Scientist: The target is a bacterial protein annotated as a superoxide dismutase, with this sequence: MYRVIEMYGDYEPWWFIEGWEEDVIMSQSFDKYYDALKYYKSCWFELEKKNPLYKSRSDLMTIFWDPADKRWCDECDEYLQQYHSLALLQDEQVIPDEKLRPGYEKQTGQEKHRSCRMKWR

The starting binder is a nanobody: QVQLVESGGGLVQPGGSLRLSCAASGITGYVLLVGWYRQAPGKQRELVARSRSGGRTKYADSVKGRFTISRDNDKSTVYLQMNSLKPEDTAVYYCNIAVGEEGGTGPTYSWGQGTQVTVSS

Folding the sequences together gives this model.
Amino acid sequence: MYRVIEMYGDYEPWWFIEGWEEDVIMSQSFDKYYDALKYYKSCWFELEKKNPLYKSRSDLMTIFWDPADKRWCDECDEYLQQYHSLALLQDEQVIPDEKLRPGYEKQTGQEKHRSCRMKWR
Amino acid sequence: QVQLVESGGGLVQPGGSLRLSCAASGITGYVLLVGWYRQAPGKQRELVARSRSGGRTKYADSVKGRFTISRDNDKSTVYLQMNSLKPEDTAVYYCNIAVGEEGGTGPTYSWGQGTQVTVSS
């Protein structure tokens, strides 16, 4: 079982912290891997049209963002970058190593510093 | 490596208050989630309160309205204000922090050694 999800919120898709499912805004399930991959690519191109920046990983997870799309976080005492994210999951987990797609590892040139985390450095 | 040191526990009468502190050091990644858990003798560890960097705070039903999680980012410290304490709140309280590293999947959770809270007449 494969699932393609889109998320919107403060976190990149690859953390899977408690409550991450609350950020999901769209989900589609597929029986076949290549059907899920086609859908992932279709969603990927639509999100690229709407967002100037992205970071795509070989494990079929991508963040898209606009530097102007930030929200104030009282708990963090800072503005947090908001992300539109896309992920392809197999059995609710990251795809296994044999399915990694190195050609999908890419990003826009300069990556803006992320501030969706607590500042404890 | 991450180190968490809890303090502020002790013996208190029913209806009393305590403020627990959790000082964090050695963090080299992003703090994604902070929380407090407790474990009474013979019982499983249970969530008391957690705070995501995305602003959502969750409390166990048994402590809602009495306990408040907070933090001071300048001091790298998480707090738990416990009011209207009951004998049922007697437990060892543990601080928990989820830290994510760039390029990874899923966070590393770190735990403190715990601080004892005893509520009795």

Where do they meet?

Colleague: The binder's CDRs cover a target loop running from Tyr11 to Gly19 and reach the acidic Glu22 and Asp23. CDR1 and framework residues surround Trp120 in the target's tail. Numbering is sequential along each chain, with no antibody scheme. Every structure and outcome here is a computed prediction, with no assay behind it.

Scientist: Each mutant is compared with the reference, the best design so far. What does V34D do in CDR1?

Colleague: Predicted affinity is about unchanged, so the starting design remains the reference. Val34 lies against the target's Trp120, while Asp34 touches its Met118. Surprisingly, a charge seems tolerated beside these hydrophobic residues.

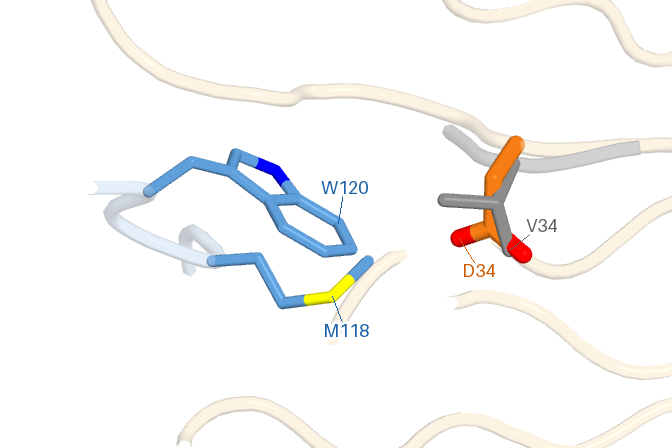
V34D is shown near the target's Met118 and Trp120, with the old side chain gray, the new one orange and target residues blue. Dashes in these pictures mark polar contacts in a single prediction; the text goes by what most predictions agree on, which may be fewer bonds.

Scientist: And E101P with Y109E, in CDR3?

Colleague: That mutant ranks lower and is dropped. The binder's Glu101 only grazes the target's Trp15, and its Tyr109 grazes Ile17 and Glu18. The mutant cannot be placed reliably, so there are no new contacts to interpret, and neither mutation can be singled out.

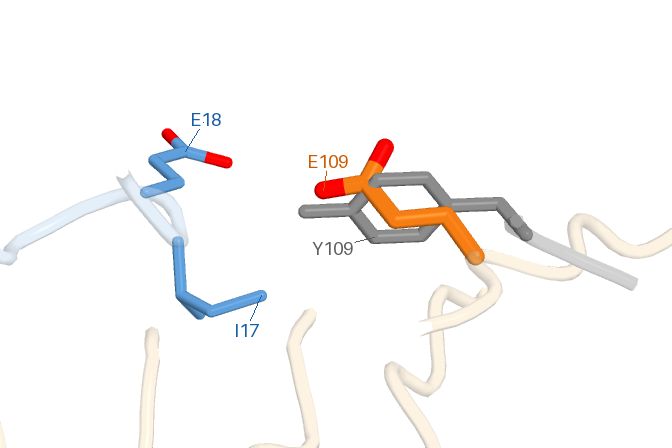
Y109E is shown with the target's Ile17 and Glu18.

Scientist: What about G106Y, in the same loop?

Colleague: It is predicted to improve binding greatly and becomes the reference. Gly106 offers only a backbone hydrogen bond to the target's Trp14. Tyrosine keeps that, rests against the target's Phe16 and Val94, and hydrogen-bonds to the Val94 backbone. The ring probably covers hydrophobic surface that glycine leaves bare.

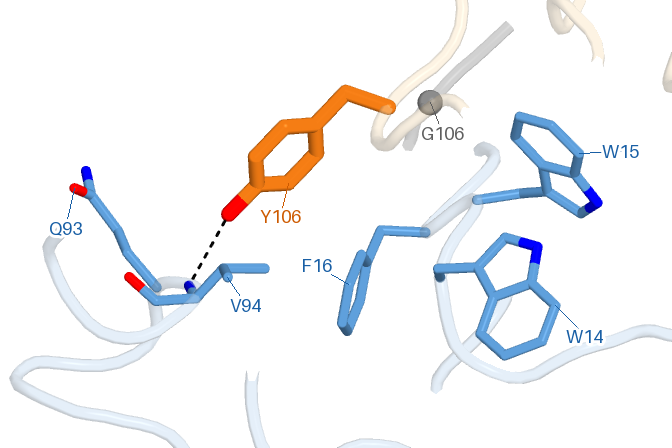
G106Y is shown with the target's Trp14, Trp15, Phe16, Gln93 and Val94.

Scientist: How does L32P in CDR1 fare together with G54S in CDR2?

Colleague: The pair comes out far behind in the prediction. Pro32 retains leucine's contacts with the target's Tyr11, Trp15 and Ile17, and Ser54 adds hydrogen bonds to its Asp10 and Tyr11, although the binder's Val34 loses Met118 and Trp120. The contacts hardly explain so large a drop. Either mutation might strain its loop.

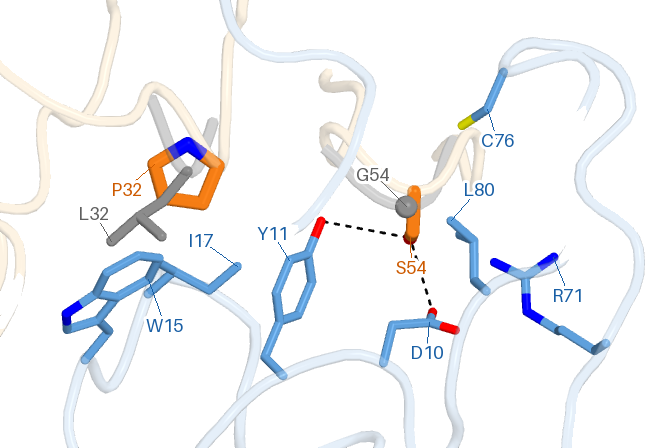
G54S and L32P are shown with the target's Asp10, Tyr11, Trp15, Ile17, Arg71, Cys76 and Leu80.

Scientist: And L32G alone?

Colleague: Predicted affinity decreases sharply, so leucine stays. Glycine preserves the backbone hydrogen bond to the target's Tyr11 but gives up the side-chain packing with Tyr11, Trp15 and Ile17. That suggests this hydrophobic patch needs filling.

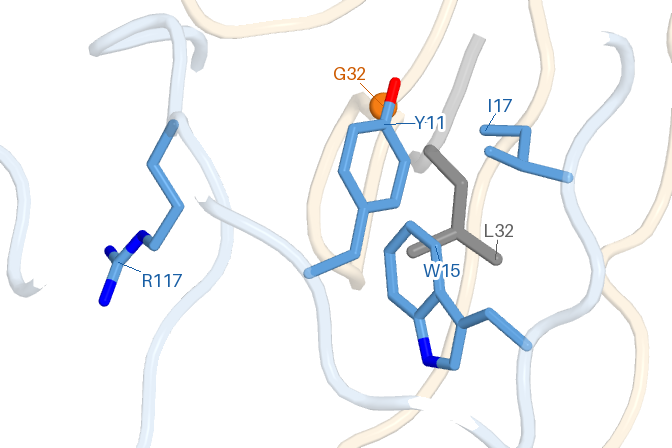
L32G is shown with the target's Tyr11, Trp15, Ile17 and Arg117.

Scientist: Back in CDR3, what happens with Y106F?

Colleague: It is predicted to bind worse. Phenylalanine still meets the target's Trp14, Phe16 and Val94, but the hydrogen bond to the Val94 backbone disappears. Only the hydroxyl differs, so that bond probably contributes to tyrosine's advantage.

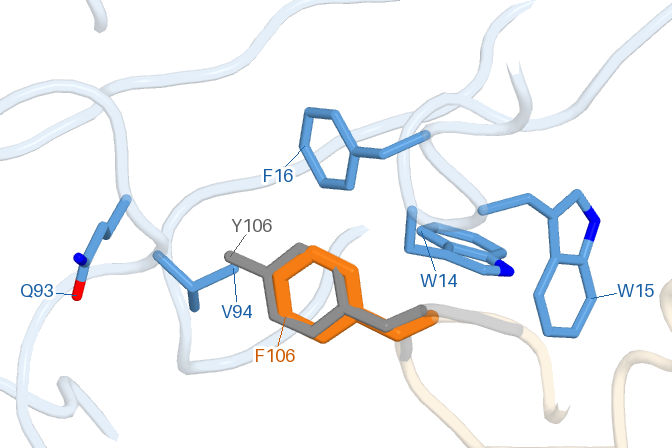
Y106F is shown with the target's Trp14, Trp15, Phe16, Gln93 and Val94.

Scientist: And Y106W combined with G55A in CDR2?

Colleague: This mutant ranks far lower, and Tyr106 stays. Tryptophan also covers the target's Phe16 and Val94 without making that hydrogen bond. Gly55 skims the target's Cys73, Glu75 and Cys76, whereas Ala55 skims its Arg71, and the binder's Ser53 loses its backbone bond to Tyr11. Both mutations could contribute.

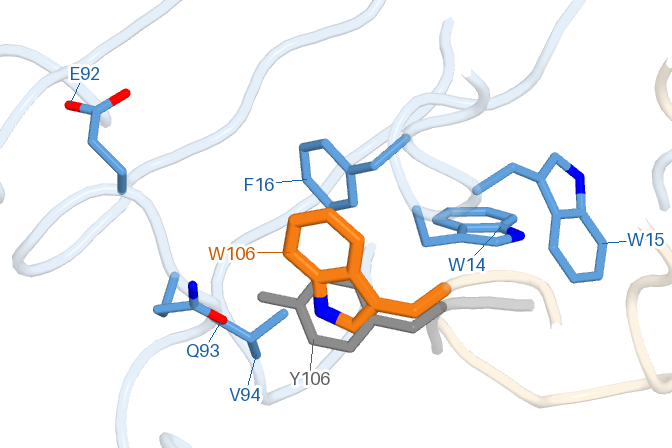
Y106W is shown with the target's Trp14, Trp15, Phe16, Glu92, Gln93 and Val94.

Scientist: What does I27F do in CDR1?

Colleague: It comes out ahead in the prediction and becomes the reference. Isoleucine touches the target's Trp120, while phenylalanine reaches both Trp120 and Arg121. A flat ring plausibly suits the broad faces of tryptophan and arginine, though other contacts shift too, including the binder's Leu32 leaving the target's Tyr11.

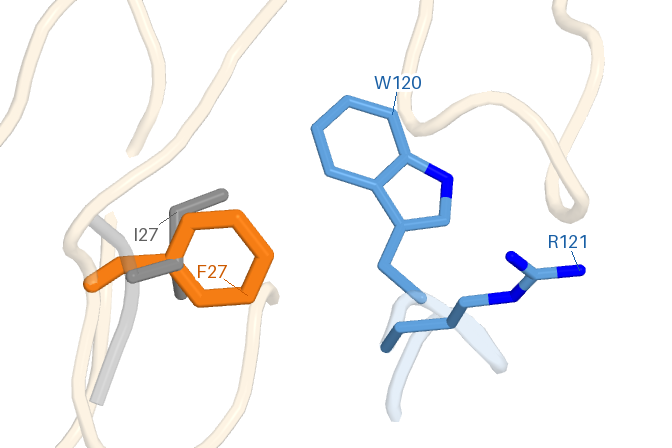
I27F is shown with the target's Trp120 and Arg121.

Scientist: How about T105R in CDR3?

Colleague: It is predicted to impair binding, so threonine stays. Thr105 hydrogen-bonds to the target's Arg57 and touches Val94. Arginine keeps Val94, reaches Trp14 and forms salt bridges with the target's Asp59 and Asp97, but loses Arg57. Exposed salt bridges may not repay that loss and the cost of fixing a long side chain in place.

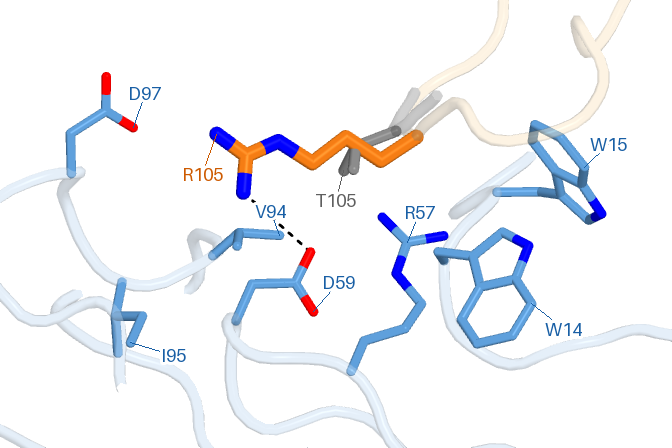
T105R is shown with the target's Trp14, Trp15, Arg57, Asp59, Val94, Ile95 and Asp97.

Scientist: And Y30E in CDR1?

Colleague: Predicted affinity decreases, and the reference stands. Tyr30 spans the target's Trp15, Ser115 and Arg117. Glutamate forms a salt bridge with Arg117 but abandons the others, so the ring's coverage seems worth more than the charge pair.

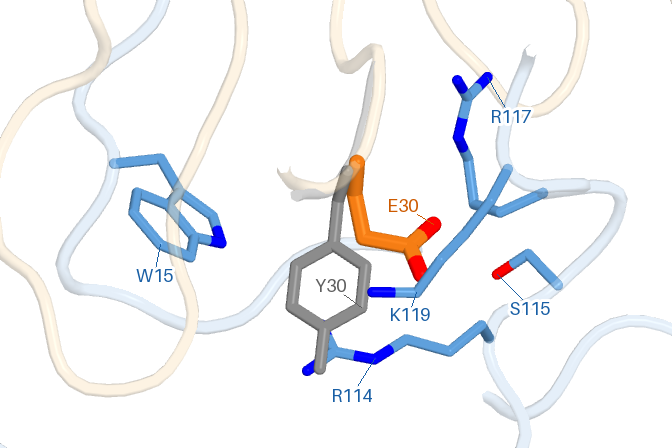
Y30E is shown with the target's Trp15, Arg114, Ser115, Arg117 and Lys119.

Scientist: What comes of P107N in CDR3?

Colleague: That mutant is predicted to bind much worse. Proline sits against the target's Trp15. Asparagine instead hydrogen-bonds to the backbone of Trp15 and Phe16 and touches Ile17. Perhaps those bonds cannot offset stripping water from an amide in such hydrophobic surroundings.

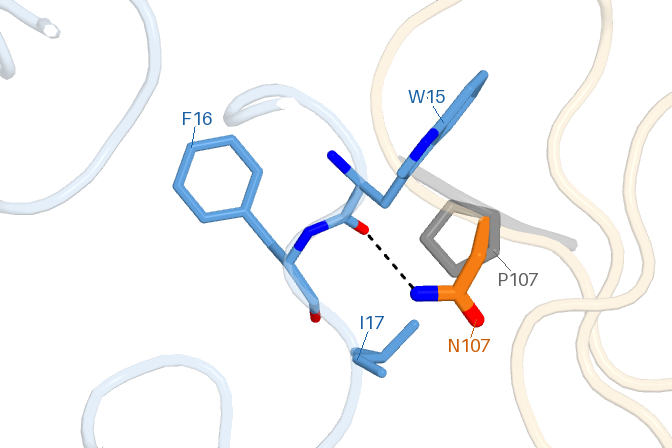
P107N is shown with the target's Trp15, Phe16 and Ile17.

Scientist: And S51H in CDR2 with Y109I in CDR3?

Colleague: Together they rank lower and are dropped. Ser51 brushes the target's Glu75 and Met118, and histidine brushes only Glu75. Ile109 loses tyrosine's faint contact with the target's Ile17 and Glu18. Such marginal changes do not reveal which mutation matters.

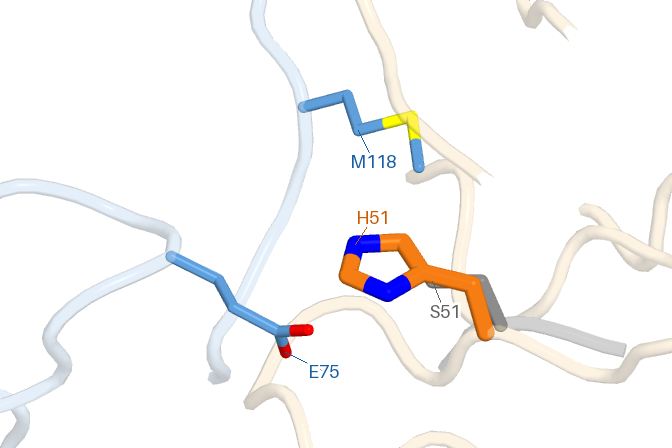
S51H is shown with the target's Glu75 and Met118.

Scientist: What about G55Y in CDR2?

Colleague: It comes out well behind in the prediction, a large loss. Glycine scarcely meets the target's Cys73 and Glu75, while tyrosine lies against its Asp10, Tyr11 and Asp23 and hydrogen-bonds to Asp23. Those additions don't explain the result. The loop may need glycine's backbone freedom, which would also fit the mutant containing G55A.

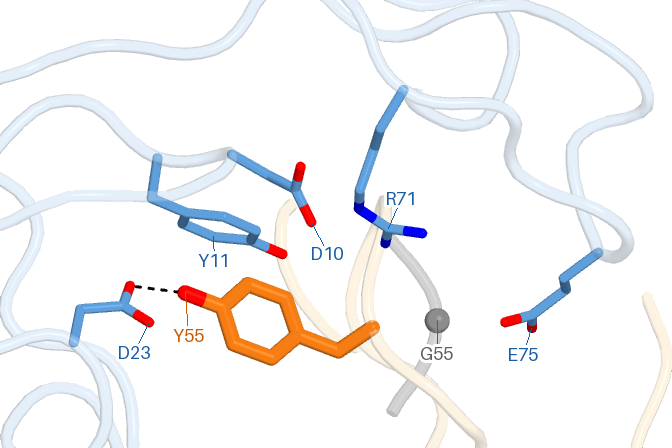
G55Y is shown with the target's Asp10, Tyr11, Asp23, Arg71 and Glu75.

Scientist: And S51G, in that same loop?

Colleague: It is predicted to impair binding, so serine stays. Its light contact with the target's Glu75 and Met118 vanishes, which seems too little to account for the drop. Serine may help hold CDR2 in shape.

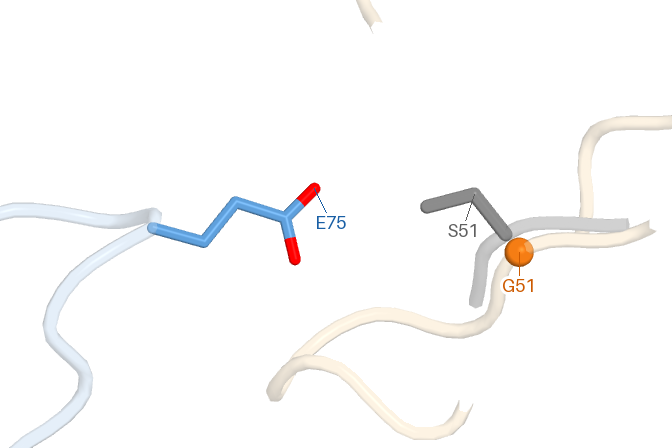
S51G is shown with the target's Glu75.

Scientist: How do R52M in CDR2 and P107A in CDR3 fare together?

Colleague: Predicted affinity increases greatly, and both enter the reference. Arg52 by now has no salt bridge and simply lies against the target's Tyr11 and Ile17. Methionine keeps those contacts and adds Gly19, without bringing a charge to the hydrophobic patch. Ala107 trades proline's packing against the target's Trp15 for a backbone hydrogen bond to it, plausibly through the NH that proline lacks. Either or both could drive the gain.

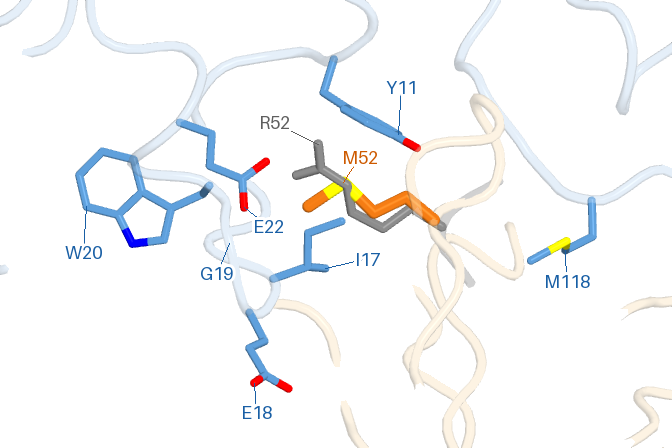
R52M is shown with the target's Tyr11, Ile17, Glu18, Gly19, Trp20, Glu22 and Met118.

Scientist: What does A107H do from there?

Colleague: It ranks far lower, and alanine stays. Ala107 bonds backbone to backbone with the target's Trp15, but the histidine mutant has no trustworthy placement to compare. Taken with asparagine, this suggests that larger polar side chains fit poorly here.

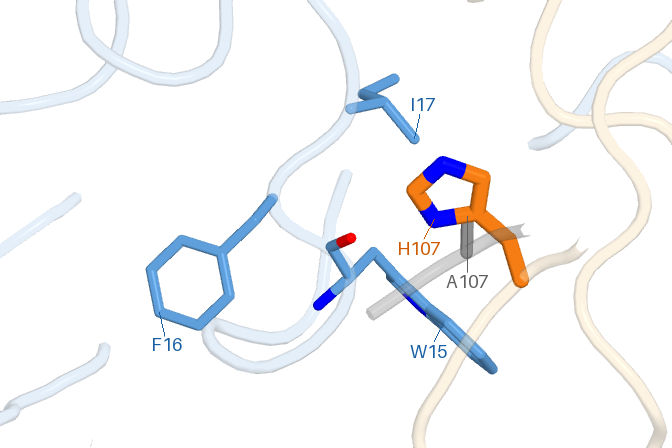
A107H is shown with the target's Trp15, Phe16 and Ile17.

Scientist: And E101L in CDR3?

Colleague: It comes out level in the prediction and is not kept. Glutamate and leucine alike only graze the target's Trp15. The binder's Glu102 gains a salt bridge with the target's Lys112, to no evident benefit.

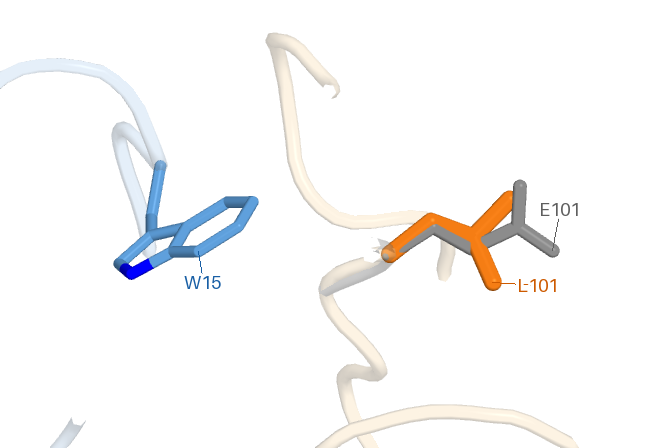
E101L is shown with the target's Trp15.

Scientist: Which design is best overall?

Colleague: The one carrying I27F, R52M, G106Y and P107A. It is predicted to bind far better than the start, and its interface is modelled with confidence. Its sequence is: QVQLVESGGGLVQPGGSLRLSCAASGFTGYVLLVGWYRQAPGKQRELVARSMSGGRTKYADSVKGRFTISRDNDKSTVYLQMNSLKPEDTAVYYCNIAVGEEGGTYATYSWGQGTQVTVSS

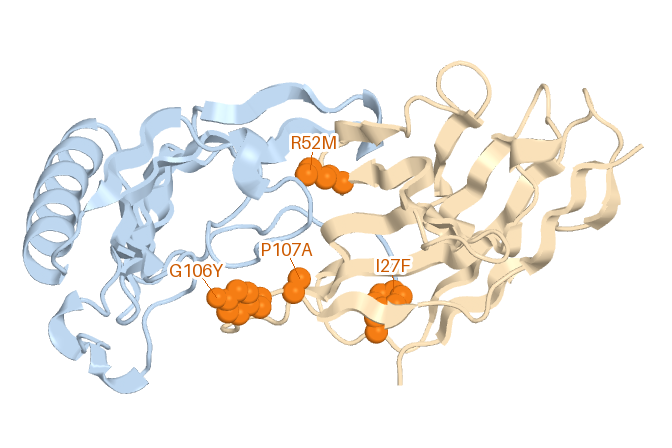
The final complex is shown with the target pale blue, the binder pale orange and side chains that differ from the start as orange spheres.

Scientist: So what does this target want from a binder?

Colleague: The predictions favor covering its hydrophobic patches and pairing with its exposed backbone. In CDR3, that means tyrosine at 106, with a ring for the target's Phe16 and Val94 and a hydroxyl for the Val94 backbone. It also means threonine at 105 for the target's Arg57, and a compact nonpolar residue at 107 beside Trp15.

In CDR1, they favor leucine at 32 for the target's Tyr11, Trp15 and Ile17, and aromatics at 27 and 30 along its tail. In CDR2, Ser51 and Gly55 are best retained, while the binder's Arg50 and Arg56 pair with the acidic patch around the target's Glu22. Met52 and Ala107 are supported only as a pair.

They disfavor removing the side chain at binder position 32, adding bulk at 55, placing larger polar residues at 107, and trading existing contacts for salt bridges at 30 or 105. Positions 34 and 101 each tolerate a change of charge, with no predicted gain.